Mutational analysis of a nanobody designed against a bacterial DUF2958 domain-containing protein

Target, a DUF2958 domain-containing protein from bacteria: MKLLTAADRRALPALYAQESRGYDAVAYVKFFDPCGAATWYITEFDGDDILFGLCDLGFGEPELGYVNLSELQAVRGPLGLGVERDLYWTPRALRECAVSGVLR

Starting nanobody (VHH), numbered sequentially rather than by an antibody scheme: QVQLVESGGGSVQAGGSLRLSCAASGVISSIRMMGWFRQAPGKQREFVAAIRSKDGTLYYADSVKGRFTITRDNAKNTMYLQMDSLKPEDTAVYYCNALATNSGGKIVQYWGQGTQVTVSS

Here is the predicted structure of the unmutated complex.
């Protein structure tokens, strides 16, 4: 599955562009593992392969970090399902995501 | 793993210039991005400039565009930040930063020790 659309690539700020905003940074794209609890809220993209955002692997400790787009596209779980893009996501601040203590 | 060592900081009058250097060593092939951040006392660290290892793509914070230039010498594994038309608000500790892929395939950050830049009016 293609995780980033052309629209996502245009909307995502360059890497570092939201550094000063901390948890007020806007997550423009959400990815999730349909076979597990992992969720990624993406705030920045280098235009090639490096994403930045809030990663919640389902262990109750979401963390800001960098992740490879290619790595996410290669993930395969049970039944061959991979990471999916949330098609109904609307941009919102990271503090409205996993930081509230409510996992969605 | 990657080690970063900054140099070139110092004091200068407003309008002056300084050139910072960041020498990288260790697993150089793992480096995906190198750049500069700065932190003034009592303020949040902020992004200054970066260069992508793969293709040399450049990134600049709006506050430094047109005044600062980031370059790289691949033979020396050294990145430079030329800072021209310096202003008192550029006063900060400047940190070299690298994004690198570790042995587990994860992207991690490495930081230098920092070098002080002071711009007096």

All structures and effects on binding were predicted from computer-generated models of the interface, and none was measured.

(1) Checked in silico, Leu99His looked like a large downgrade from the parent, here the starting nanobody. Leu99, in CDR3, had packed against Tyr66 on a strand of the target. The mutant could not be placed on the target with confidence, so the contacts of histidine were unknown. A polar, planar imidazole was probably a poor substitute for an aliphatic side chain against the tyrosine ring. The mutation was dropped.

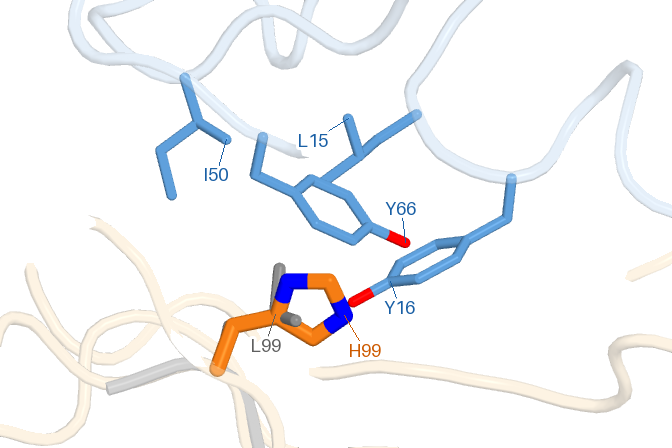
Leu99His overlaid on the parent's pose, with the old side chain in gray, the new one in orange and target Leu15, Tyr16, Ile50 and Tyr66 in blue. Each close-up shows one of several predicted models, with close polar atoms joined by dashes; the text goes by what most predictions agree on, which may be fewer bonds.

(2) In our computational screen, Leu99Phe with Gly105Asn was predicted to weaken binding greatly. In the parent's CDR3, Leu99 lay against target Tyr66, while Gly105 only grazed target Asn68 and Glu71. No reliable pose emerged for the mutant. Phenylalanine added bulk at a packing position, and asparagine could have restricted the loop where glycine had left it flexible. This mutant alone could not separate the two effects, and neither mutation was kept.

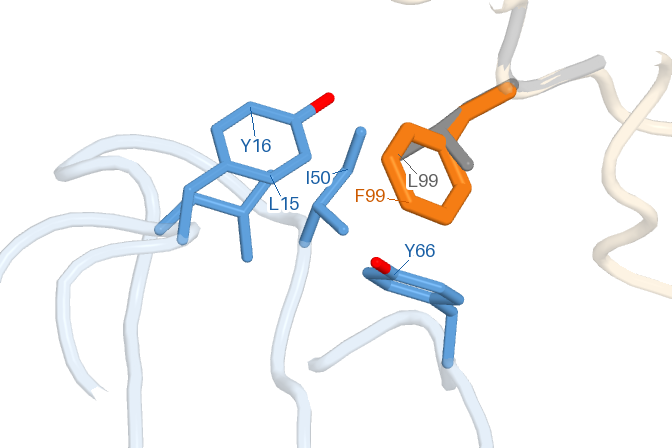
Leu99Phe superimposed on the parent's pose, near target Leu15, Tyr16, Ile50 and Tyr66.

(3) As a variant of the parent, the Arg32Lys and Thr101Leu double mutant was predicted to be a stronger binder. Arg32, in CDR1, had formed a salt bridge with target Asp49, packed against Ile50 and hydrogen-bonded to Asn68, whereas lysine merely brushed Ile50. Thr101, in CDR3, had made no consistent contact, and leucine just reached target Asn68. Elsewhere, binder Leu99 gained packing against target Ile50, and binder Lys106 against target Glu71. Framework residues Phe37 and Arg45 lost their packing and salt bridge, respectively, with target Glu19, and binder Tyr59 left target Ala14. The mutated residues' own contacts did not explain the gain, which may have come from CDR3 settling more closely onto the target. Neither mutation could be credited alone, and both were carried forward in the new parent.

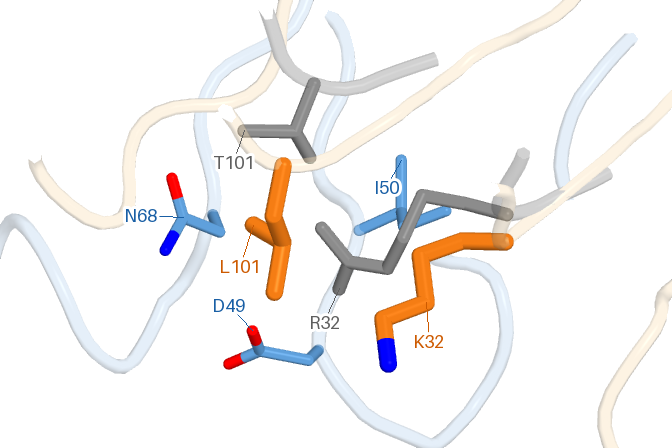
Arg32Lys and Thr101Leu, with target Asp49, Ile50 and Asn68.

(4) Introduced alone into this binder, Leu99Phe was a major setback for predicted binding. Leu99 now packed against both Ile50 and Tyr66 of the target, and its replacement left the complex without a dependable pose. Because phenylalanine is also hydrophobic, the result suggested that size and shape mattered here, with leucine fitting where a rigid ring did not. It also implied that Leu99Phe could have sufficed for the loss in mutant 2, although the parent differed. Leucine was retained.

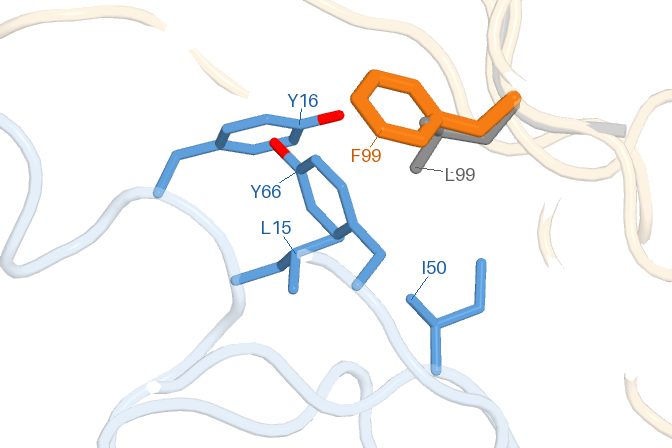
Leu99Phe laid onto the parent's pose, with target Leu15, Tyr16, Ile50 and Tyr66.

(5) The Gln109Phe variant was predicted to engage the target far less strongly than the parent did. Gln109, in CDR3, had packed against target Tyr66. Although phenylalanine can stack with tyrosine, the model found no convincing arrangement for this mutant. The slimmer, more flexible glutamine may have lain along the ring in a way that a second aromatic group could not. It stayed in place.

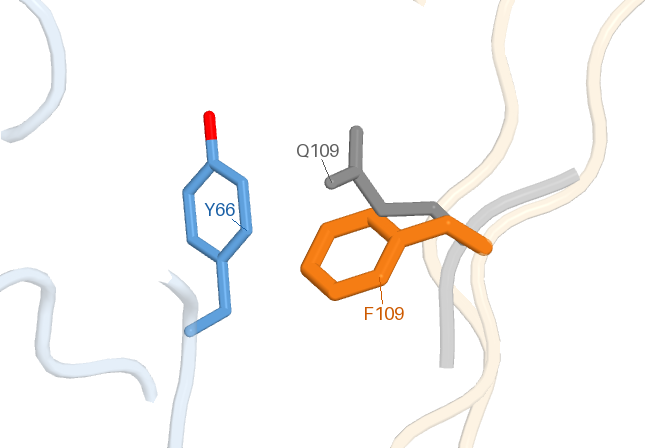
Gln109Phe overlaid on the parent's pose, beside target Tyr66.

(6) The model indicated that Met33Phe with Lys106Ser severely weakened the interface. Met33, in CDR1, had packed against Tyr16 in a target loop. Lys106, in CDR3, had both packed against and formed a salt bridge with Glu71 on a target helix. The mutant's pose was uncertain. Serine had neither the charge nor the reach to preserve the salt bridge, and phenylalanine may have crowded the space beside Tyr16. Either could have caused the loss, and both were discarded.

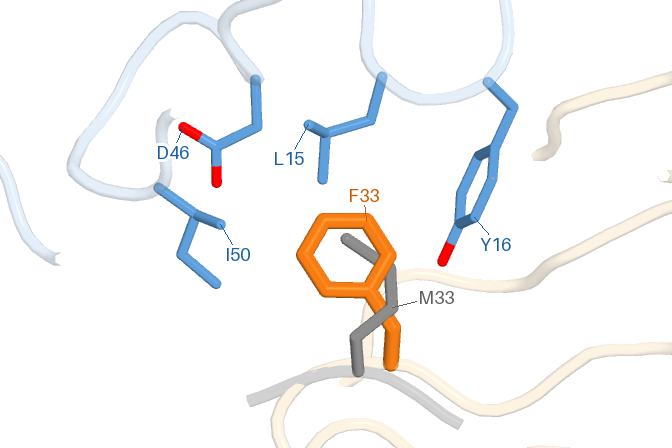
Met33Phe, with target Leu15, Tyr16, Asp46 and Ile50.

(7) On computational testing, Lys106Ala with Ile107His appeared to be a substantial downgrade. Lys106 had paired with target Glu71. Its CDR3 neighbor Ile107 had packed against target Ile50, Tyr66 and Asn68, with a backbone hydrogen bond to Asn68 as well. No trustworthy complex was obtained. Alanine removed the positive charge, while histidine put a polar ring on a largely hydrophobic patch, so two adjacent anchors were probably disturbed together. Their shares of the loss were unresolved, and the parent was unchanged.

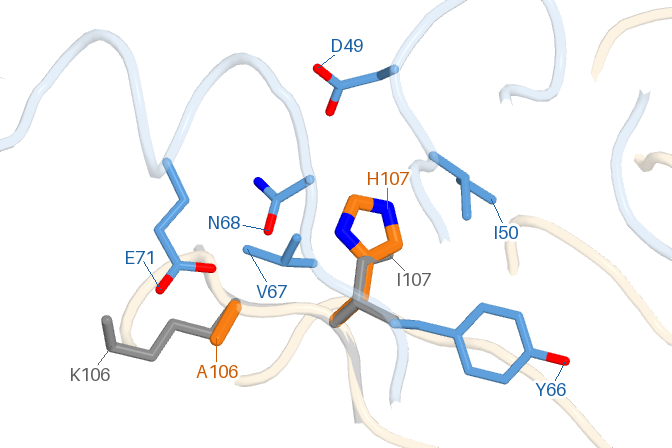
Lys106Ala and Ile107His superimposed on the parent's pose, with target Asp49, Ile50, Tyr66, Val67, Asn68 and Glu71.

(8) In the screen, Tyr59Leu was predicted to weaken binding. Tyr59, in CDR2, had packed against target Leu15 and Tyr16, but leucine reached only Tyr16. Binder Phe37 regained its packing against target Glu19, which was evidently not enough to compensate. The broad aromatic ring seemed to cover this target loop better than a shorter aliphatic side chain, and tyrosine was kept.

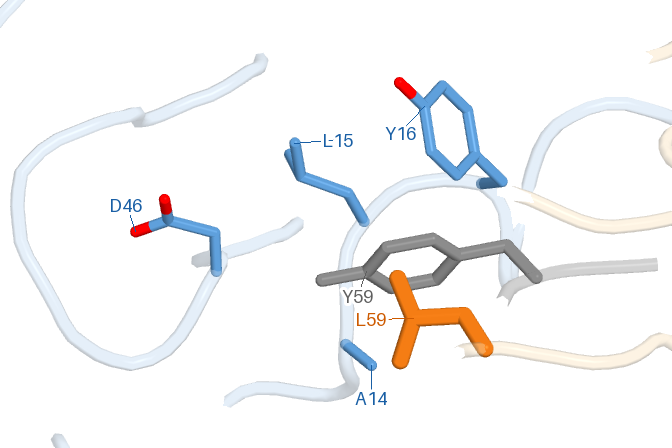
Tyr59Leu, with target Ala14, Leu15, Tyr16 and Asp46.

(9) Relative to the parent, Ala50Ser was modelled as a much weaker binder. Binder Ala50, in CDR2, had packed against target Tyr16, and serine did so too. Binder Tyr59 gained a hydrogen bond to the backbone of target Asp46, while framework Phe47 lost its packing against target Glu19. These modest shifts did not readily account for so large an effect. One possibility was that the hydroxyl gave up water on binding without finding a partner, a cost that alanine's methyl group would avoid. The mutation was not adopted.

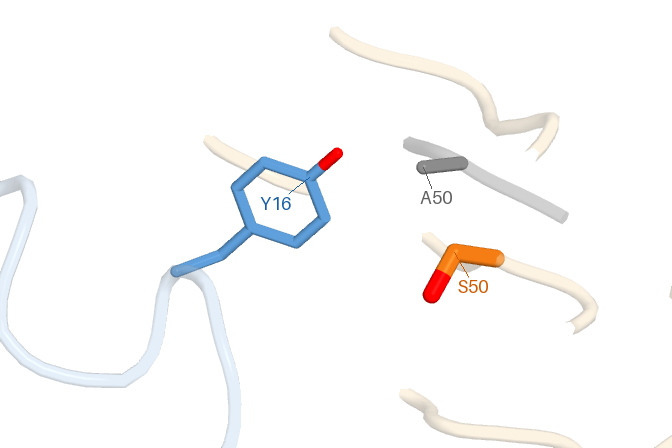
Binder Ala50Ser, next to target Tyr16.

(10) Placed in this binder, Ile107Glu was a severe setback for predicted binding. Isoleucine had rested on target Ile50, Tyr66 and Asn68, and with glutamate the binder had no well-defined position on the target. Burying a carboxylate on this patch was likely to be costly, and the nearby acidic target residues Asp49 and Glu71 may have repelled it. Unlike mutant 7, this one isolated position 107 and showed that it was sensitive even with Lys106 present. Isoleucine was retained.

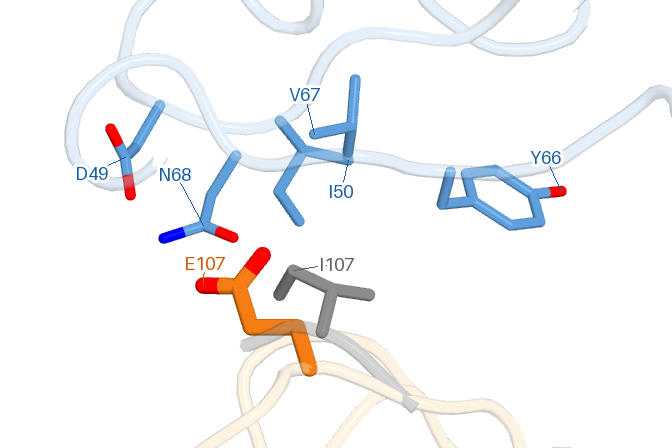
Ile107Glu laid onto the parent's pose, with target Asp49, Ile50, Tyr66, Val67 and Asn68.

(11) The Met33Ile variant was expected to engage the target more strongly than the parent did. Methionine had packed against target Tyr16, whereas isoleucine packed against target Ile50, joining binder Leu99 and Ile107 around that residue. No other contact changes were noted. A compact, β-branched side chain has fewer conformations to lose on binding than methionine, and it may have fitted more snugly between these two hydrophobic target residues. This mutant became the parent.

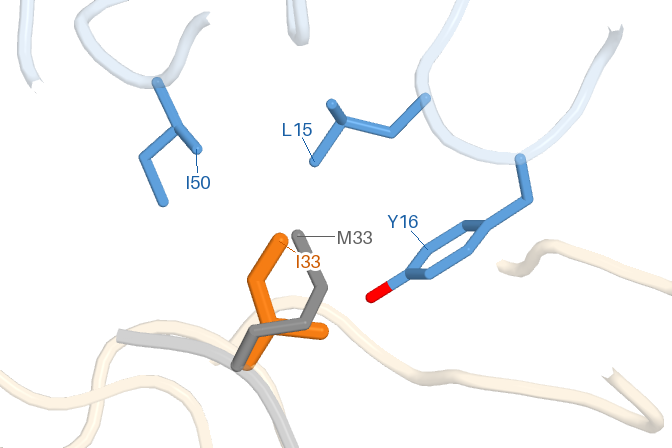
Met33Ile, with target Leu15, Tyr16 and Ile50.

(12) According to the model, Tyr59Leu, now made in the Ile33 parent, greatly weakened the interface. Both tyrosine and leucine packed against target Tyr16, and binder Phe37 again picked up target Glu19. However, backbone hydrogen bonds were lost between binder Phe47 and target Glu19, and from binder Gly105 and Ile107 to target Asn68. Losses as distant as CDR3 suggested that the tyrosine ring helped set the orientation of the whole nanobody. The direction agreed with mutant 8, with a larger penalty, and Tyr59 remained.

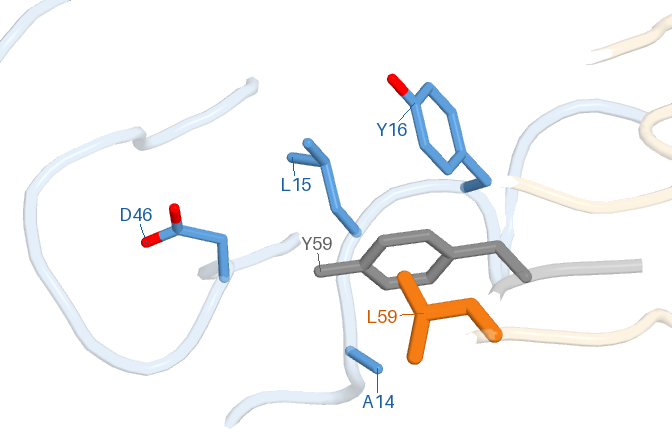
Tyr59Leu in the Ile33 background, with target Ala14, Leu15, Tyr16 and Asp46.

(13) Evaluated in silico, Lys54Ser with Leu101Val looked like a downgrade. Lys54, in CDR2, had formed a salt bridge with target Asp48, while serine made no lasting contact. Valine at position 101, like leucine, only skimmed target Asn68. In addition, binder Leu99 lost its packing against target Ile50, and binder Ile107 its backbone hydrogen bond to target Asn68. The missing salt bridge was a plausible cause, but the smaller valine could also have loosened CDR3. Neither mutation was carried forward.

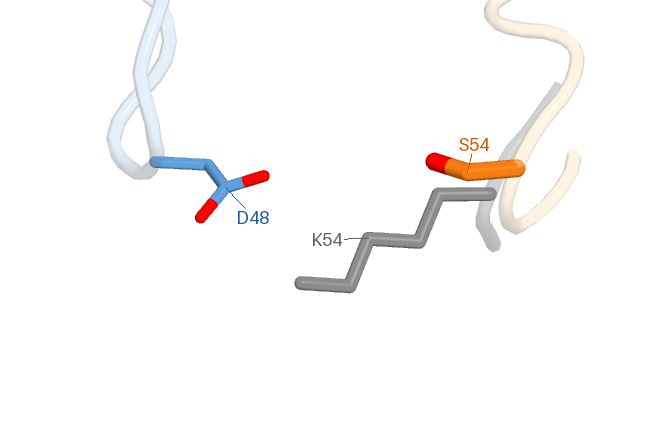
Lys54Ser, with target Asp48.

(14) In our screen, Ile33Val was predicted to leave binding about the same. Isoleucine had packed against target Ile50, and valine, one carbon smaller, packed against target Tyr16 instead. Methionine had also contacted Tyr16 yet fared worse than isoleucine, so the choice of partner did not explain the series. The compact, β-branched shape shared by valine and isoleucine seemed the likelier advantage. With no clear gain, the parent kept Ile33.

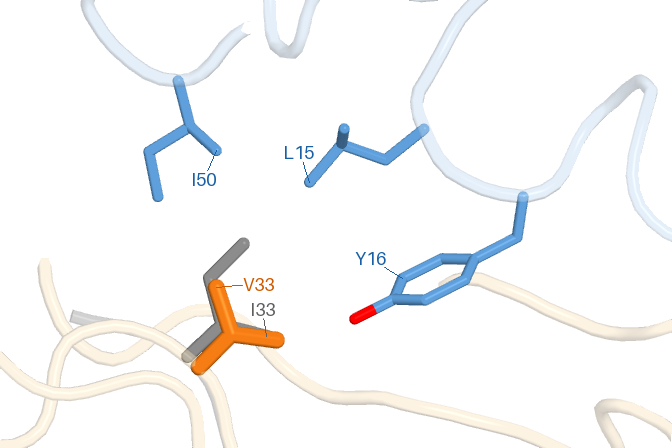
Ile33Val, with target Leu15, Tyr16 and Ile50.

(15) As a variant of the parent, Tyr59Arg was computed to be a far weaker binder. Tyrosine had packed against target Tyr16, and the arginine mutant could not be positioned reliably. Arginine might in principle have paired with nearby target Asp46, but binder Arg52 already did so. Together with the two leucine mutants, this suggested that neither length nor hydrophobicity alone could replace the aromatic ring. The mutation was dropped.

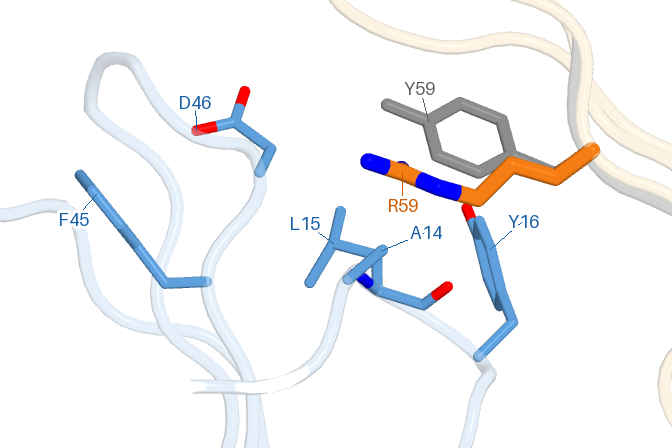
Tyr59Arg overlaid on the parent's pose, with target Ala14, Leu15, Tyr16, Phe45 and Asp46.

(16) Introduced into this binder, Lys54Arg was an essentially neutral change for predicted binding. Arginine preserved the salt bridge that lysine had made with target Asp48. The site appeared to accept either long, positively charged side chain, which was consistent with a role for the lost charge in mutant 13 without proving it. Lysine was kept.

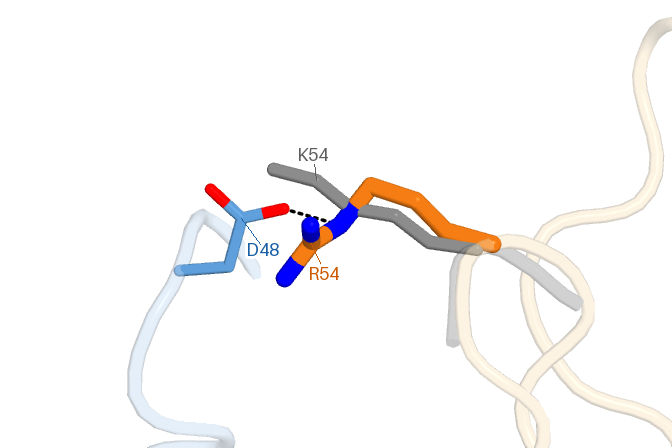
Lys54Arg, with target Asp48.

(17) The variant carrying Ile33Pro and Lys106Ser was predicted to engage the target much less strongly than the parent did. Ile33 had packed against target Ile50, and Lys106 had made its packing contact and salt bridge with target Glu71. No credible pose was found. Proline lacks a backbone NH and could have distorted the end of CDR1, while serine again removed the charge facing Glu71. All three mutants lacking Lys106 fared very poorly, but each carried a second mutation, so its importance remained an inference. Both mutations were discarded.

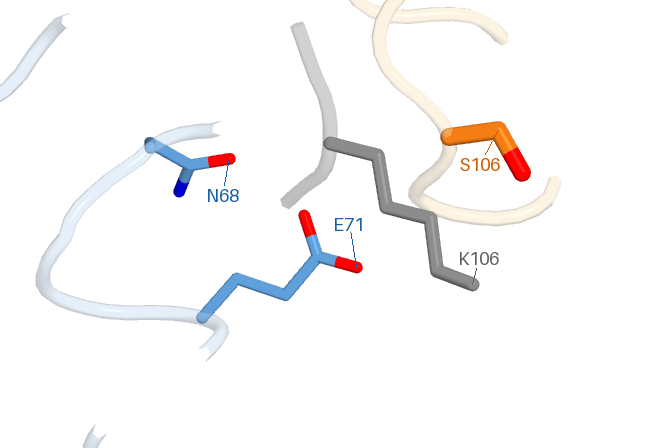
Lys106Ser superimposed on the parent's pose, with target Asn68 and Glu71.

The best design overall was mutant 11, which carried Arg32Lys, Met33Ile and Thr101Leu. Its interface was modelled with confidence, and it was predicted to bind far better than the starting nanobody.

Final sequence: QVQLVESGGGSVQAGGSLRLSCAASGVISSIKIMGWFRQAPGKQREFVAAIRSKDGTLYYADSVKGRFTITRDNAKNTMYLQMDSLKPEDTAVYYCNALALNSGGKIVQYWGQGTQVTVSS

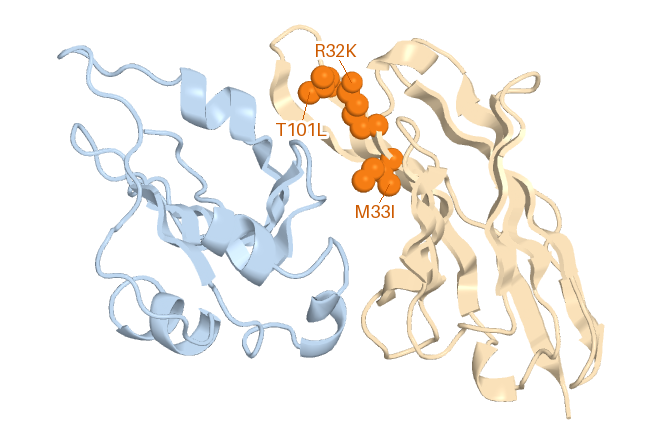
The whole final complex, with the target in pale blue, the binder in pale orange and the side chains that differ from the start as orange spheres.

Taken together, the predictions favored close hydrophobic packing on two parts of the target. Target Ile50 and Tyr66 were best served by aliphatic side chains: leucine at binder position 99, isoleucine at 107, and isoleucine at 33, where valine did about as well. Binder Gln109 also lay against Tyr66, and the backbone of Gly105 and Ile107 hydrogen-bonded to target Asn68. Target Tyr16 was surrounded by binder Phe37, Phe47, Ala50 and Tyr59, with a preference for a small nonpolar residue at 50 and the aromatic ring at 59.

Around these patches, the favored design placed positive charges against acidic target residues: Arg52 against Asp46, lysine or arginine at 54 against Asp48, and Lys106 against Glu71. Not every salt bridge was needed, since those to target Asp49 and Glu19 disappeared in a mutant that improved. The predictions argued against rings at binder position 99, phenylalanine at 109, a negative charge at 107, a hydroxyl at 50, and leucine or arginine at 59. Less certainly, because these changes were made only in pairs, they also disfavored removing the charge at 54 or 106, histidine at 107, and phenylalanine or proline at 33.